# Shaping a minibinder against a cyclic nucleotide-binding domain

The target is a cyclic nucleotide-binding domain protein from Nitrospirota, and the sequence used may be just one domain of it. The site runs along a helical stretch near its C-terminus and spreads onto neighboring strands and shorter helices.

Target sequence: MRRIVVKQSYKDGQTILKEGSFGEGTYLILEGKVRIIKTIQGELVEIAHLEKGDYFGEMSFLDRQPRSASAVAEGNVVLGIIDKDFLEEEISKTSEEFRLLLYTLVERLRQTTSALVTLRAENHILKK

The starting binder has 87 residues and four helices: SVEEDVRKFNEKLQSLKEAHRDYLSAVKNYAENGEGYEEAVRAFRRLSLKIFEAALSGEFREIFRRLFGGGNKEAKEIFREFMKSPF

Predicted starting complex, target first:
């Protein structure tokens, strides 16, 4: 199975994905660490810290919405990129019911995650 | 067999439901106690991974196709009940 199309390297501090942009795929961390950062009320809040074996960007693919946060390299990072066209082709082979299942799961995930990020931002701001 | 397919289908849906309930519980704990953010993030990542794996699972897609393509009534009821229960 050839899921990874391209490997790319990033240096410490490089932006991999920018909040609000539309991406072309899902990323697998092959080496290094990635910070997930969201702008909340004018402040940058780290909402997750990912490492080798973690995926990111998968939800934007599944529900076709803009990137909800930025991804920034921490140290030297190597990513495998899973091509958007490959993923869309695989999903297109499925039934309407299967796709409805996926959309529902992603929507439920986003709703809960929105609540979590809001709570994190409130705690972060209040503690300053 | 059809019976095995229904069992596997139900198991996968229950696994997803449990992961989401774990995530919701962790978020509620953080909201109430101001602690446990990292546990909530781990629960998020587990659920996200399970959803992504389900989306790309050839086995799960085939089980789904066989059950729904064949009009299996038990699978349709399990699915409908799962889709009605958000969390």
């Amino acid at each position: 199975m050839r899921r990874i199309v391209v490997k790319q390297s990033y240096k410490d501090g490089q932006t991999i994905l920018k909040e609000g942009s539309f991406g072309e795929g899902t990323y697998l961390i092959l080496e290094g660490k990635v910070r997930i950062i969201k702008t909340i009320q004018g402040e940058l809040v780290e909402i997750a810290h990912l490492e080798k074996g973690d995926y990111f960007g998968e939800m934007s693919f599944l529900d076709r919405q803009p990137r909800s946060a930025s991804a920034v390299a921490e140290g030297n990072v190597v990513l495998g990129i899973i091509d958007k066209d490959f993923l869309e082709e695989e999903i297109s082979k499925t039934s309407e019911e299967f796709r409805l299942l996926l959309y529902t799961l992603v929507e439920r995930l986003r709703q809960t995650t929105s609540a979590l990020v809001t709570l994190r931002a409130e705690n972060h701001i209040l503690k300053k | 067999s059809v019976e095995e397919d229904v069992r596997k289908f139900n198991e996968k849906l229950q696994s997803l439901k449990e992961a989401h309930r774990d995530y919701l519980s962790a978020v509620k704990n953080y909201a109430e106690n101001g602690e446990g953010y990292e546990e909530a993030v781990r629960a998020f990542r587990r659920l996200s991974l399970k959803i992504f794996e389900a989306a790309l699972s050839g086995e799960f897609r085939e089980i789904f196709r066989r059950l729904f393509g064949g009009g299996n009534k038990e699978a349709k009821e399990i699915f409908r009940e799962f889709m009605k229960s958000p969390f």

Every structure here is computed, and every verdict on binding comes from a predicted interface, not a measurement. Each variant is built on and compared with the baseline, the best design so far. Its swaps carry forward only if it improves on that baseline.

## Helices 1 and 2 and the target's C-terminal stretch

Does the variant with L24K and F44R hold onto the target as well as the starting design? Yes, it is predicted to hold even better, and it becomes the baseline. Binder position 44 trades packing against target Met59 and Leu109 for a hydrogen bond to target Thr113, while position 24 nearly lets go of target Thr112. Arginine's long stem and polar tip plausibly suit this partly polar spot, though the two swaps cannot be separated.

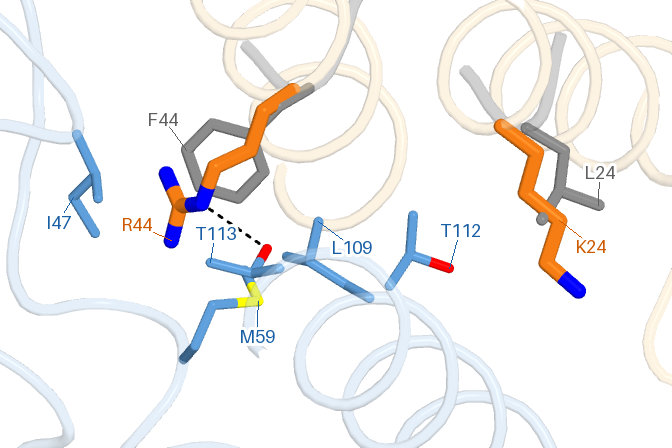
F44R and L24K near target Met59, Leu109, Thr112 and Thr113, with old side chains gray, new ones orange and target residues blue. Throughout, dashed lines are the polar contacts of just the one model drawn; the text follows the consensus of the predictions, so the two can differ.

May I ask whether Y37E with L49I is bad news for binding? Yes, the prediction worsens. The binder's Glu37 makes a salt bridge to target Arg120, but gives up the tyrosine's packing on target Glu46 and Leu116 and its backbone hydrogen bond. Position 49 makes little contact either way. A charge pair seems a poor substitute for a ring that spans strand and helix.

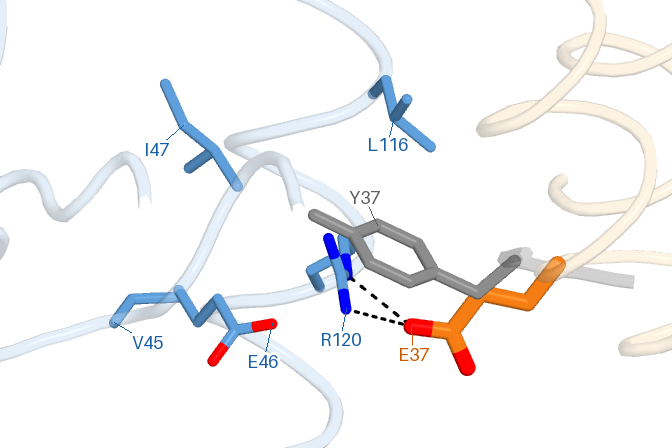
Y37E beside target Glu46, Ile47, Leu116 and Arg120.

Please excuse the basic question, but what do Y23D and F64H do to affinity? They reduce predicted affinity sharply. Binder Tyr23 covers target Leu109, Thr112 and Leu116 and hydrogen-bonds to Thr113, whereas aspartate reaches only Thr112. Binder His64 keeps its predecessor's neighbors and adds a hydrogen bond to target Ser95. Replacing a broad ring with a short, charged group beside leucines is the likelier cost.

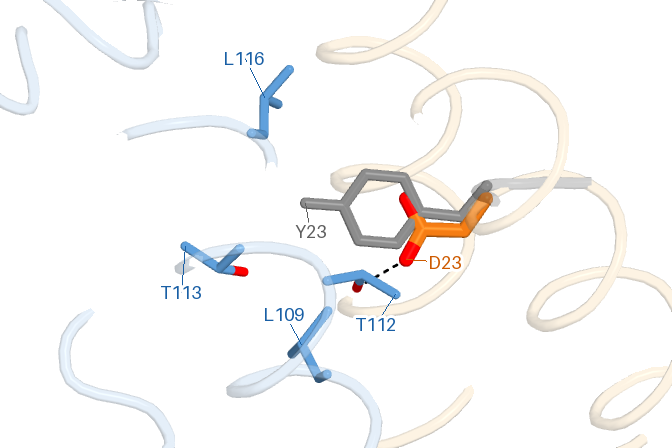
Y23D beside target Leu109, Thr112, Thr113 and Leu116.

Does a variant carrying Y23Q and F64M hold on as well as the baseline? No, it is expected to hold less well. The binder's Gln23 also touches only target Thr112, although its Met64 extends onto target Leu101. An uncharged replacement leaves the same leucines without the ring, which suggests that coverage matters as well as charge.

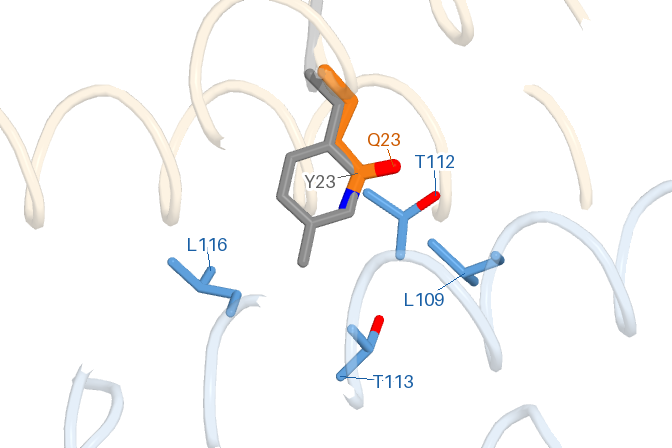
Y23Q with target Leu109, Thr112, Thr113 and Leu116.

Is V27L with S48Y bad news for the binder? Yes, very bad news in the model. Binder position 27 still rests on target Leu116. Binder Tyr48 keeps the serine's hydrogen bond to target Glu58 and adds contacts with Tyr55, Met59 and Leu109. Yet the binder's His20 loses target Arg108 and Thr112, and its Tyr23 loses Leu109. The extra bulk may wedge helix 1 out of position.

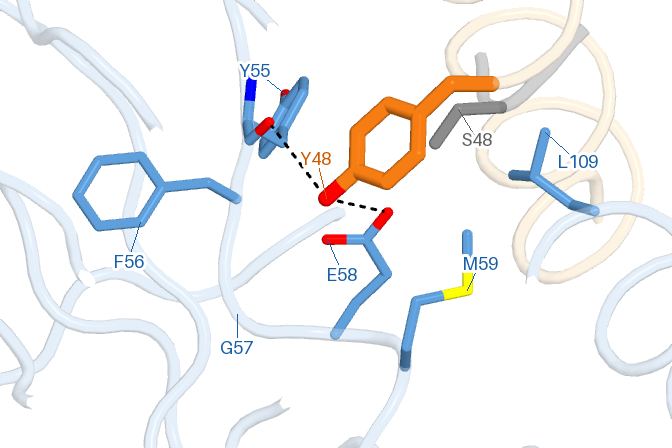
S48Y among target Tyr55, Glu58, Met59 and Leu109.

What do H20Q and R44H do to affinity? They lower it, according to the prediction. Binder position 20 loses its hydrogen bond to target Thr112 and only grazes Leu105 and Arg108. Binder His44 still bonds to target Thr113 and also meets Leu109. The lost bond at 20 and the loss of arginine's reach and charge at 44 are both possible causes.

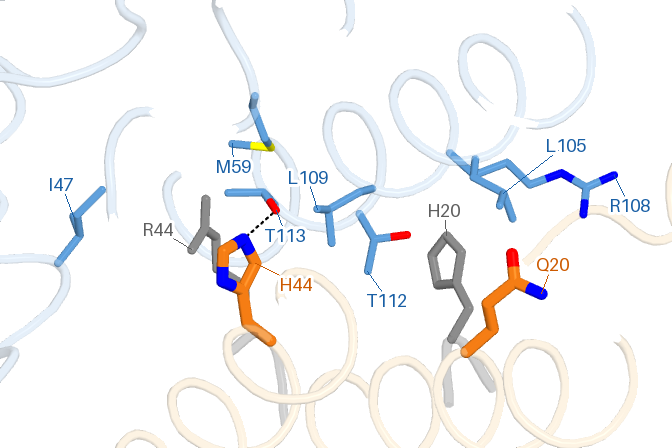
R44H and H20Q near target Arg108, Leu109, Thr112 and Thr113.

## Helix 4, the tail and the length of helix 2

With A40N and F79Y, does the binder keep its grip? No, the modelled grip weakens. Binder position 40 still sits against target Leu116, now presenting a polar amide to a hydrocarbon. Binder Tyr79 bonds to the backbone of target Glu97 but loses the phenylalanine's packing on Leu101. Both swaps put polar groups near leucines, which probably costs more than the new bond returns.

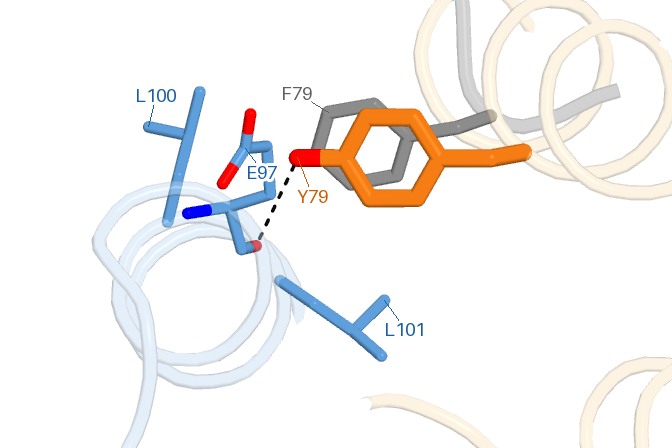
F79Y beside target Glu97, Leu100 and Leu101.

If you don't mind my asking, are L56Q and F82L bad news? Yes, predicted binding falls. Binder position 56 slips from packing on target Leu87 to brushing it. Binder position 82 loses target Leu101 and Leu105, and the backbone hydrogen bonds from binder residues 82, 83 and 85 to target Arg108 all disappear. The phenylalanine may position the end of helix 4 for those bonds.

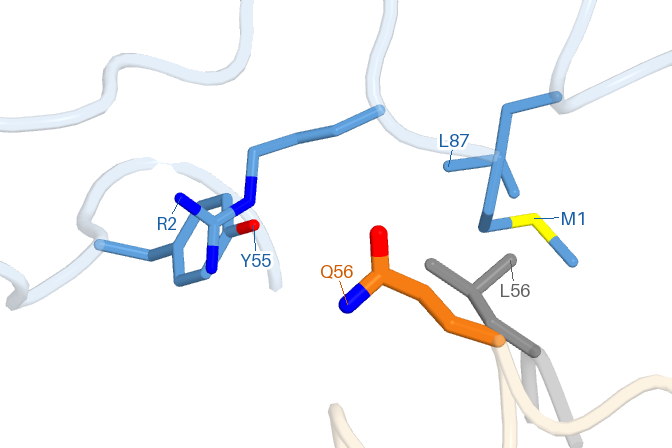
L56Q near target Met1, Tyr55 and Leu87.

What is the effect of L47M and S85D on affinity? They leave predicted affinity about where it is, so the baseline stays. Binder Met47 preserves the packing on target Leu109 and also reaches Arg108. Binder position 85 bonds to that arginine through its backbone, which either side chain allows, and the aspartate adds no salt bridge.

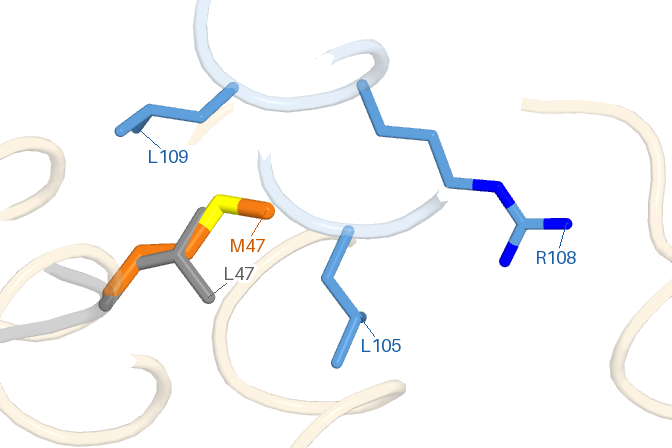
L47M beside target Leu105, Arg108 and Leu109.

Does the Y37D and R44G variant hold on as well as before? No, the computed hold is weaker. Binder Asp37 pairs with target Arg120 but, like glutamate, abandons Glu46 and Leu116. Binder Gly44 has no side chain to bond with target Thr113, and glycine tends to destabilize helices. Either swap could explain the decline.

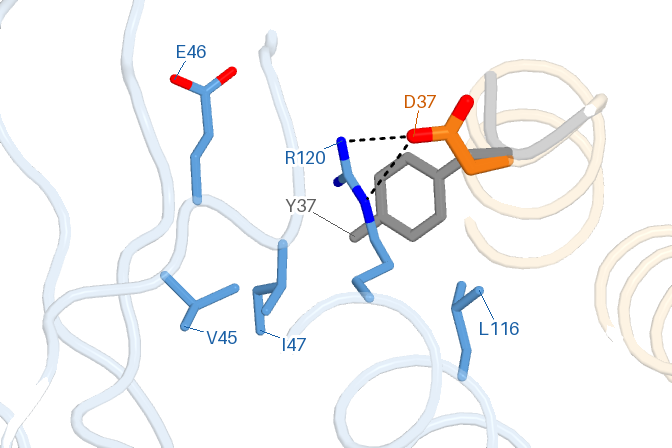
Y37D with target Glu46, Ile47, Leu116 and Arg120.

## Where helix 2 leads into helix 3

Are I51F and R61Y bad news for binding? Yes, by this prediction. Binder Phe51 reaches target Phe61, Leu62, Leu102 and Val106, but loses the isoleucine's contacts with Met59 and Leu109. Binder Tyr61 exchanges a salt bridge with target Glu90 for a hydrogen bond to the backbone of Ser95. With gains and losses at both positions, the contacts do not settle the cause.

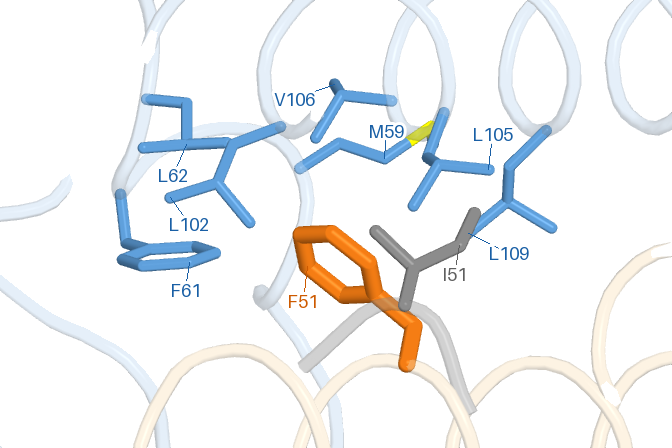
I51F among target Met59, Phe61, Leu62, Leu102, Leu105, Val106 and Leu109.

How do L56V and F64T affect affinity? They are predicted to reduce it. Binder Val56 hardly reaches target Leu87, and binder Thr64 keeps target Phe98 but loses Glu97. Both replacements are shorter and branch close to the backbone, so they probably fill the interface less well and favor a helix less.

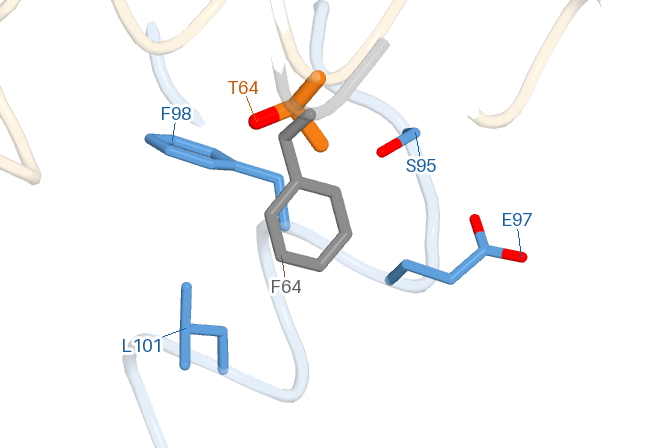
F64T near target Glu97, Phe98 and Leu101.

Does the binder hold on as well with F52E and F82I? No, it is predicted to hold far less well. Binder position 52 trades ring packing on target Tyr55 and Glu58 for contacts with Tyr55 and Met59, and brings a negative charge near Glu58. Binder Ile82, like leucine before it, makes no lasting contact. Charge repulsion and lost packing may compound each other.

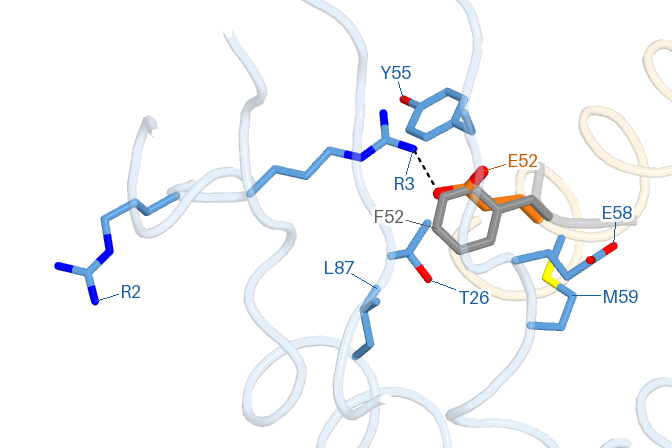
F52E near target Thr26, Tyr55, Glu58 and Met59.

May I ask whether L49R with F52M is bad news? No, the prediction is good news, and this variant becomes the baseline. Binder Leu49 only grazes target Tyr55, whereas arginine forms a salt bridge with Asp54 and bonds to the backbone of Gly53. Binder Met52 keeps target Tyr55 and Glu58 and adds Thr26 and Phe61, perhaps because a flexible chain fits where a rigid ring cannot. Binder Arg44 also gains a salt bridge to target Glu58. Neither swap can claim the gain alone.

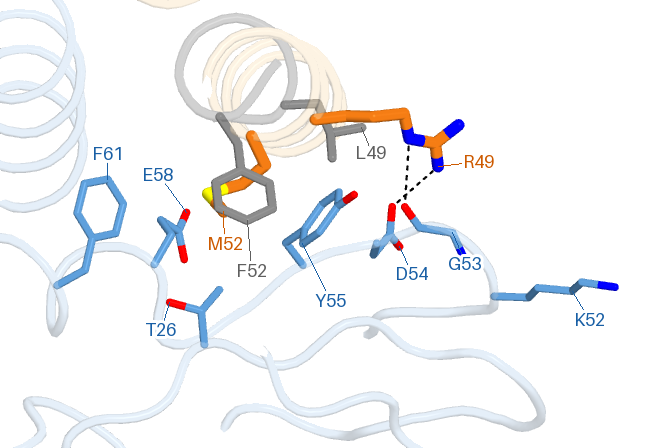
F52M and L49R with target Thr26, Gly53, Asp54, Tyr55, Glu58 and Phe61.

## Around target Thr112 and Asp54

What do R21Q and Y23F do to affinity? They leave it essentially unchanged in the model and are not kept. Binder position 21 has no stable contact before or after. Binder Phe23 loses the tyrosine's hydrogen bonds to target Thr113 but packs against Leu109, Thr112, Thr113 and Leu116. Together with the aspartate and glutamate results, this suggests that the ring matters more than its hydroxyl.

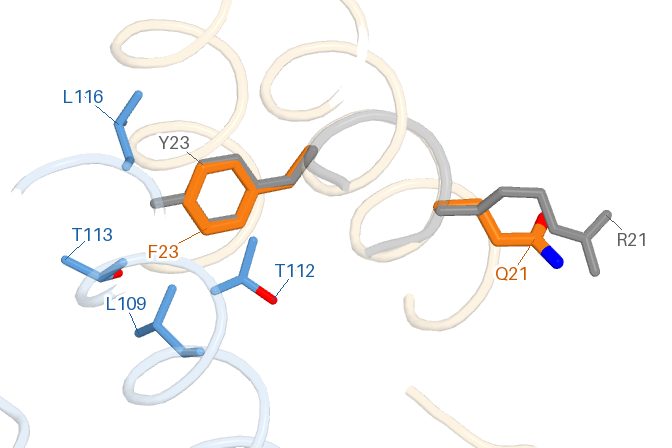
Y23F and R21Q, with target Leu109, Thr112, Thr113 and Leu116.

Does the H20Q and R65K variant hold on as well as the baseline? Yes, about equally well in the prediction, so the baseline stands. This time binder Gln20 replaces the histidine's bond to target Thr112 with one to Arg108 and packs on Leu105. Binder Lys65 settles against target Thr94, which arginine only skims. Glutamine can apparently serve at 20, casting suspicion on R44H in the earlier pairing, although the baselines differ.

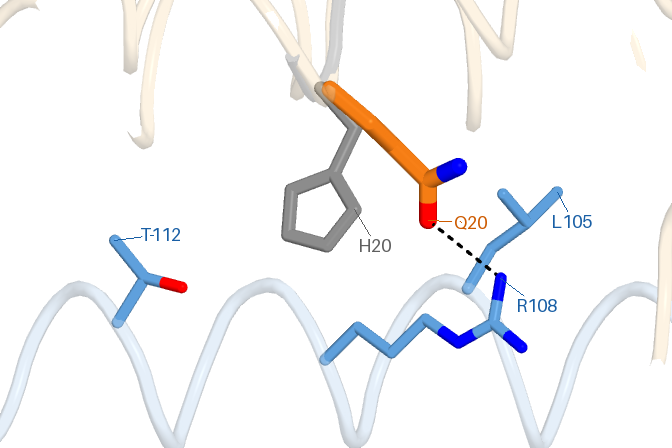
H20Q beside target Leu105, Arg108 and Thr112.

Is Y23F with R45Q bad news for binding? No, predicted binding improves, and both swaps enter the baseline. Binder Phe23 packs as it did with R21Q. Binder position 45 gives up salt bridges to target Glu51 and Asp54, keeps its packing on Leu50 and Asp54, and bonds to the backbone of Tyr55. Since the other Y23F variant is neutral, R45Q is the likelier contributor. Exposed salt bridges compete with water and may be worth less than a well-placed backbone bond.

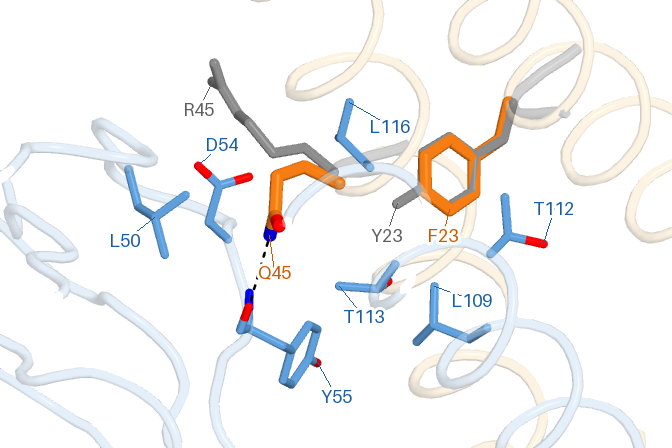
Y23F and R45Q with target Leu50, Asp54, Tyr55, Leu109, Thr112, Thr113 and Leu116.

## The nonpolar faces of helices 2 and 3

Forgive the simple question, but what do L56P and F60D do to affinity? They reduce computed affinity. Binder Pro56 keeps target Leu87 but shifts from Tyr55 and Ile82 to Arg3 and Glu90, and proline may distort the helix. Binder Asp60 loses the phenylalanine's contacts with target Phe98 and Leu101, an oily patch that offers a carboxylate little.

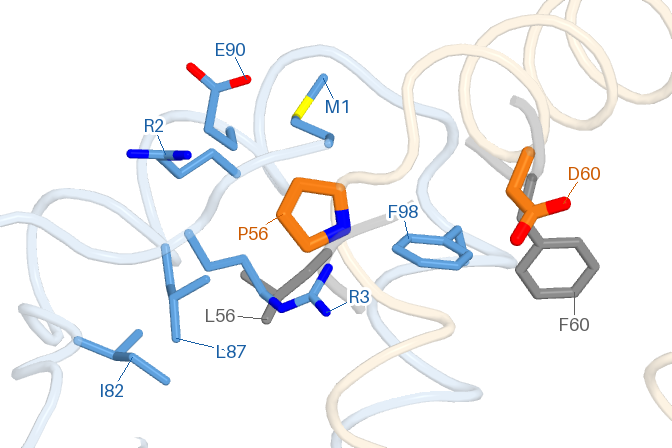
L56P and F60D near target Arg3, Ile82, Leu87, Glu90 and Phe98.

Does the variant with L47A and M52S hold on as well as before? No, its predicted hold is weaker. Binder Ala47 scarcely reaches target Leu109. Binder Ser52 hydrogen-bonds to target Glu58 but surrenders the methionine's packing on Thr26, Tyr55, Glu58 and Phe61. Both swaps likely leave gaps that the new bond cannot make up for.

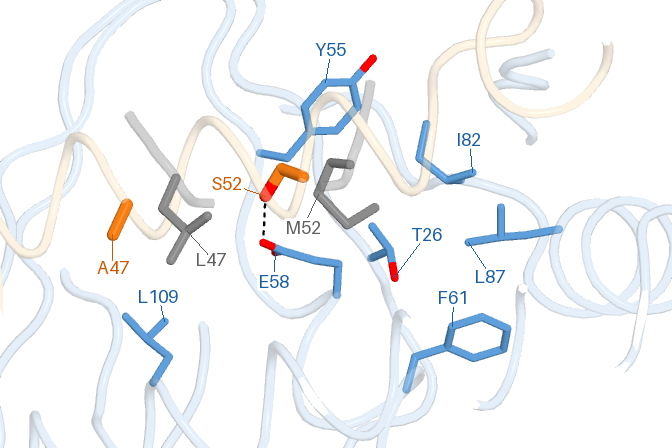
M52S and L47A with target Thr26, Tyr55, Glu58, Phe61 and Leu109.

## The whole interface

The best design carries Y23F, L24K, F44R, R45Q, L49R and F52M. It is predicted to bind far better than the starting design, with a confidently modelled interface.

Its sequence is: SVEEDVRKFNEKLQSLKEAHRDFKSAVKNYAENGEGYEEAVRARQRLSRKIMEAALSGEFREIFRRLFGGGNKEAKEIFREFMKSPF

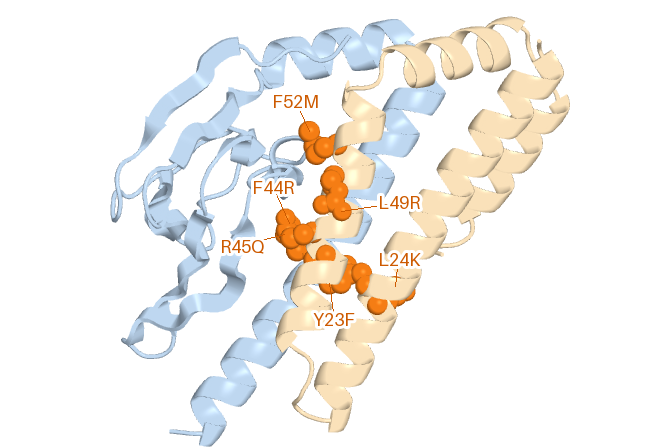
The final complex, with the target pale blue, the binder pale orange and the side chains that differ from the start as orange spheres.

The predictions favor broad nonpolar coverage of the target's C-terminal stretch, from Phe98 to Leu116. On the binder, that means an aromatic ring at 23, tyrosine at 37, leucine or methionine at 47, isoleucine at 51, and phenylalanines at 60, 64, 79 and 82. Binder Phe82 also appears to support the backbone bonds to target Arg108.

Toward the target's strands, they favor methionine at binder position 52 and leucine at 56, with small residues kept at 40 and 48. Polar groups fare best with specific partners: binder Arg44 with target Thr113 and Glu58, and binder Gln45 with the backbone of target Tyr55. Binder Arg49 is less certain, since it ends up only packing on Tyr55.

Because the swaps come in pairs, these preferences are inferences. The predictions argue against acids in place of the binder's rings at 23, 37, 52 and 60, against shrinking its packed nonpolar side chains, and against bulk at 48, even when the replacement gains a hydrogen bond or salt bridge.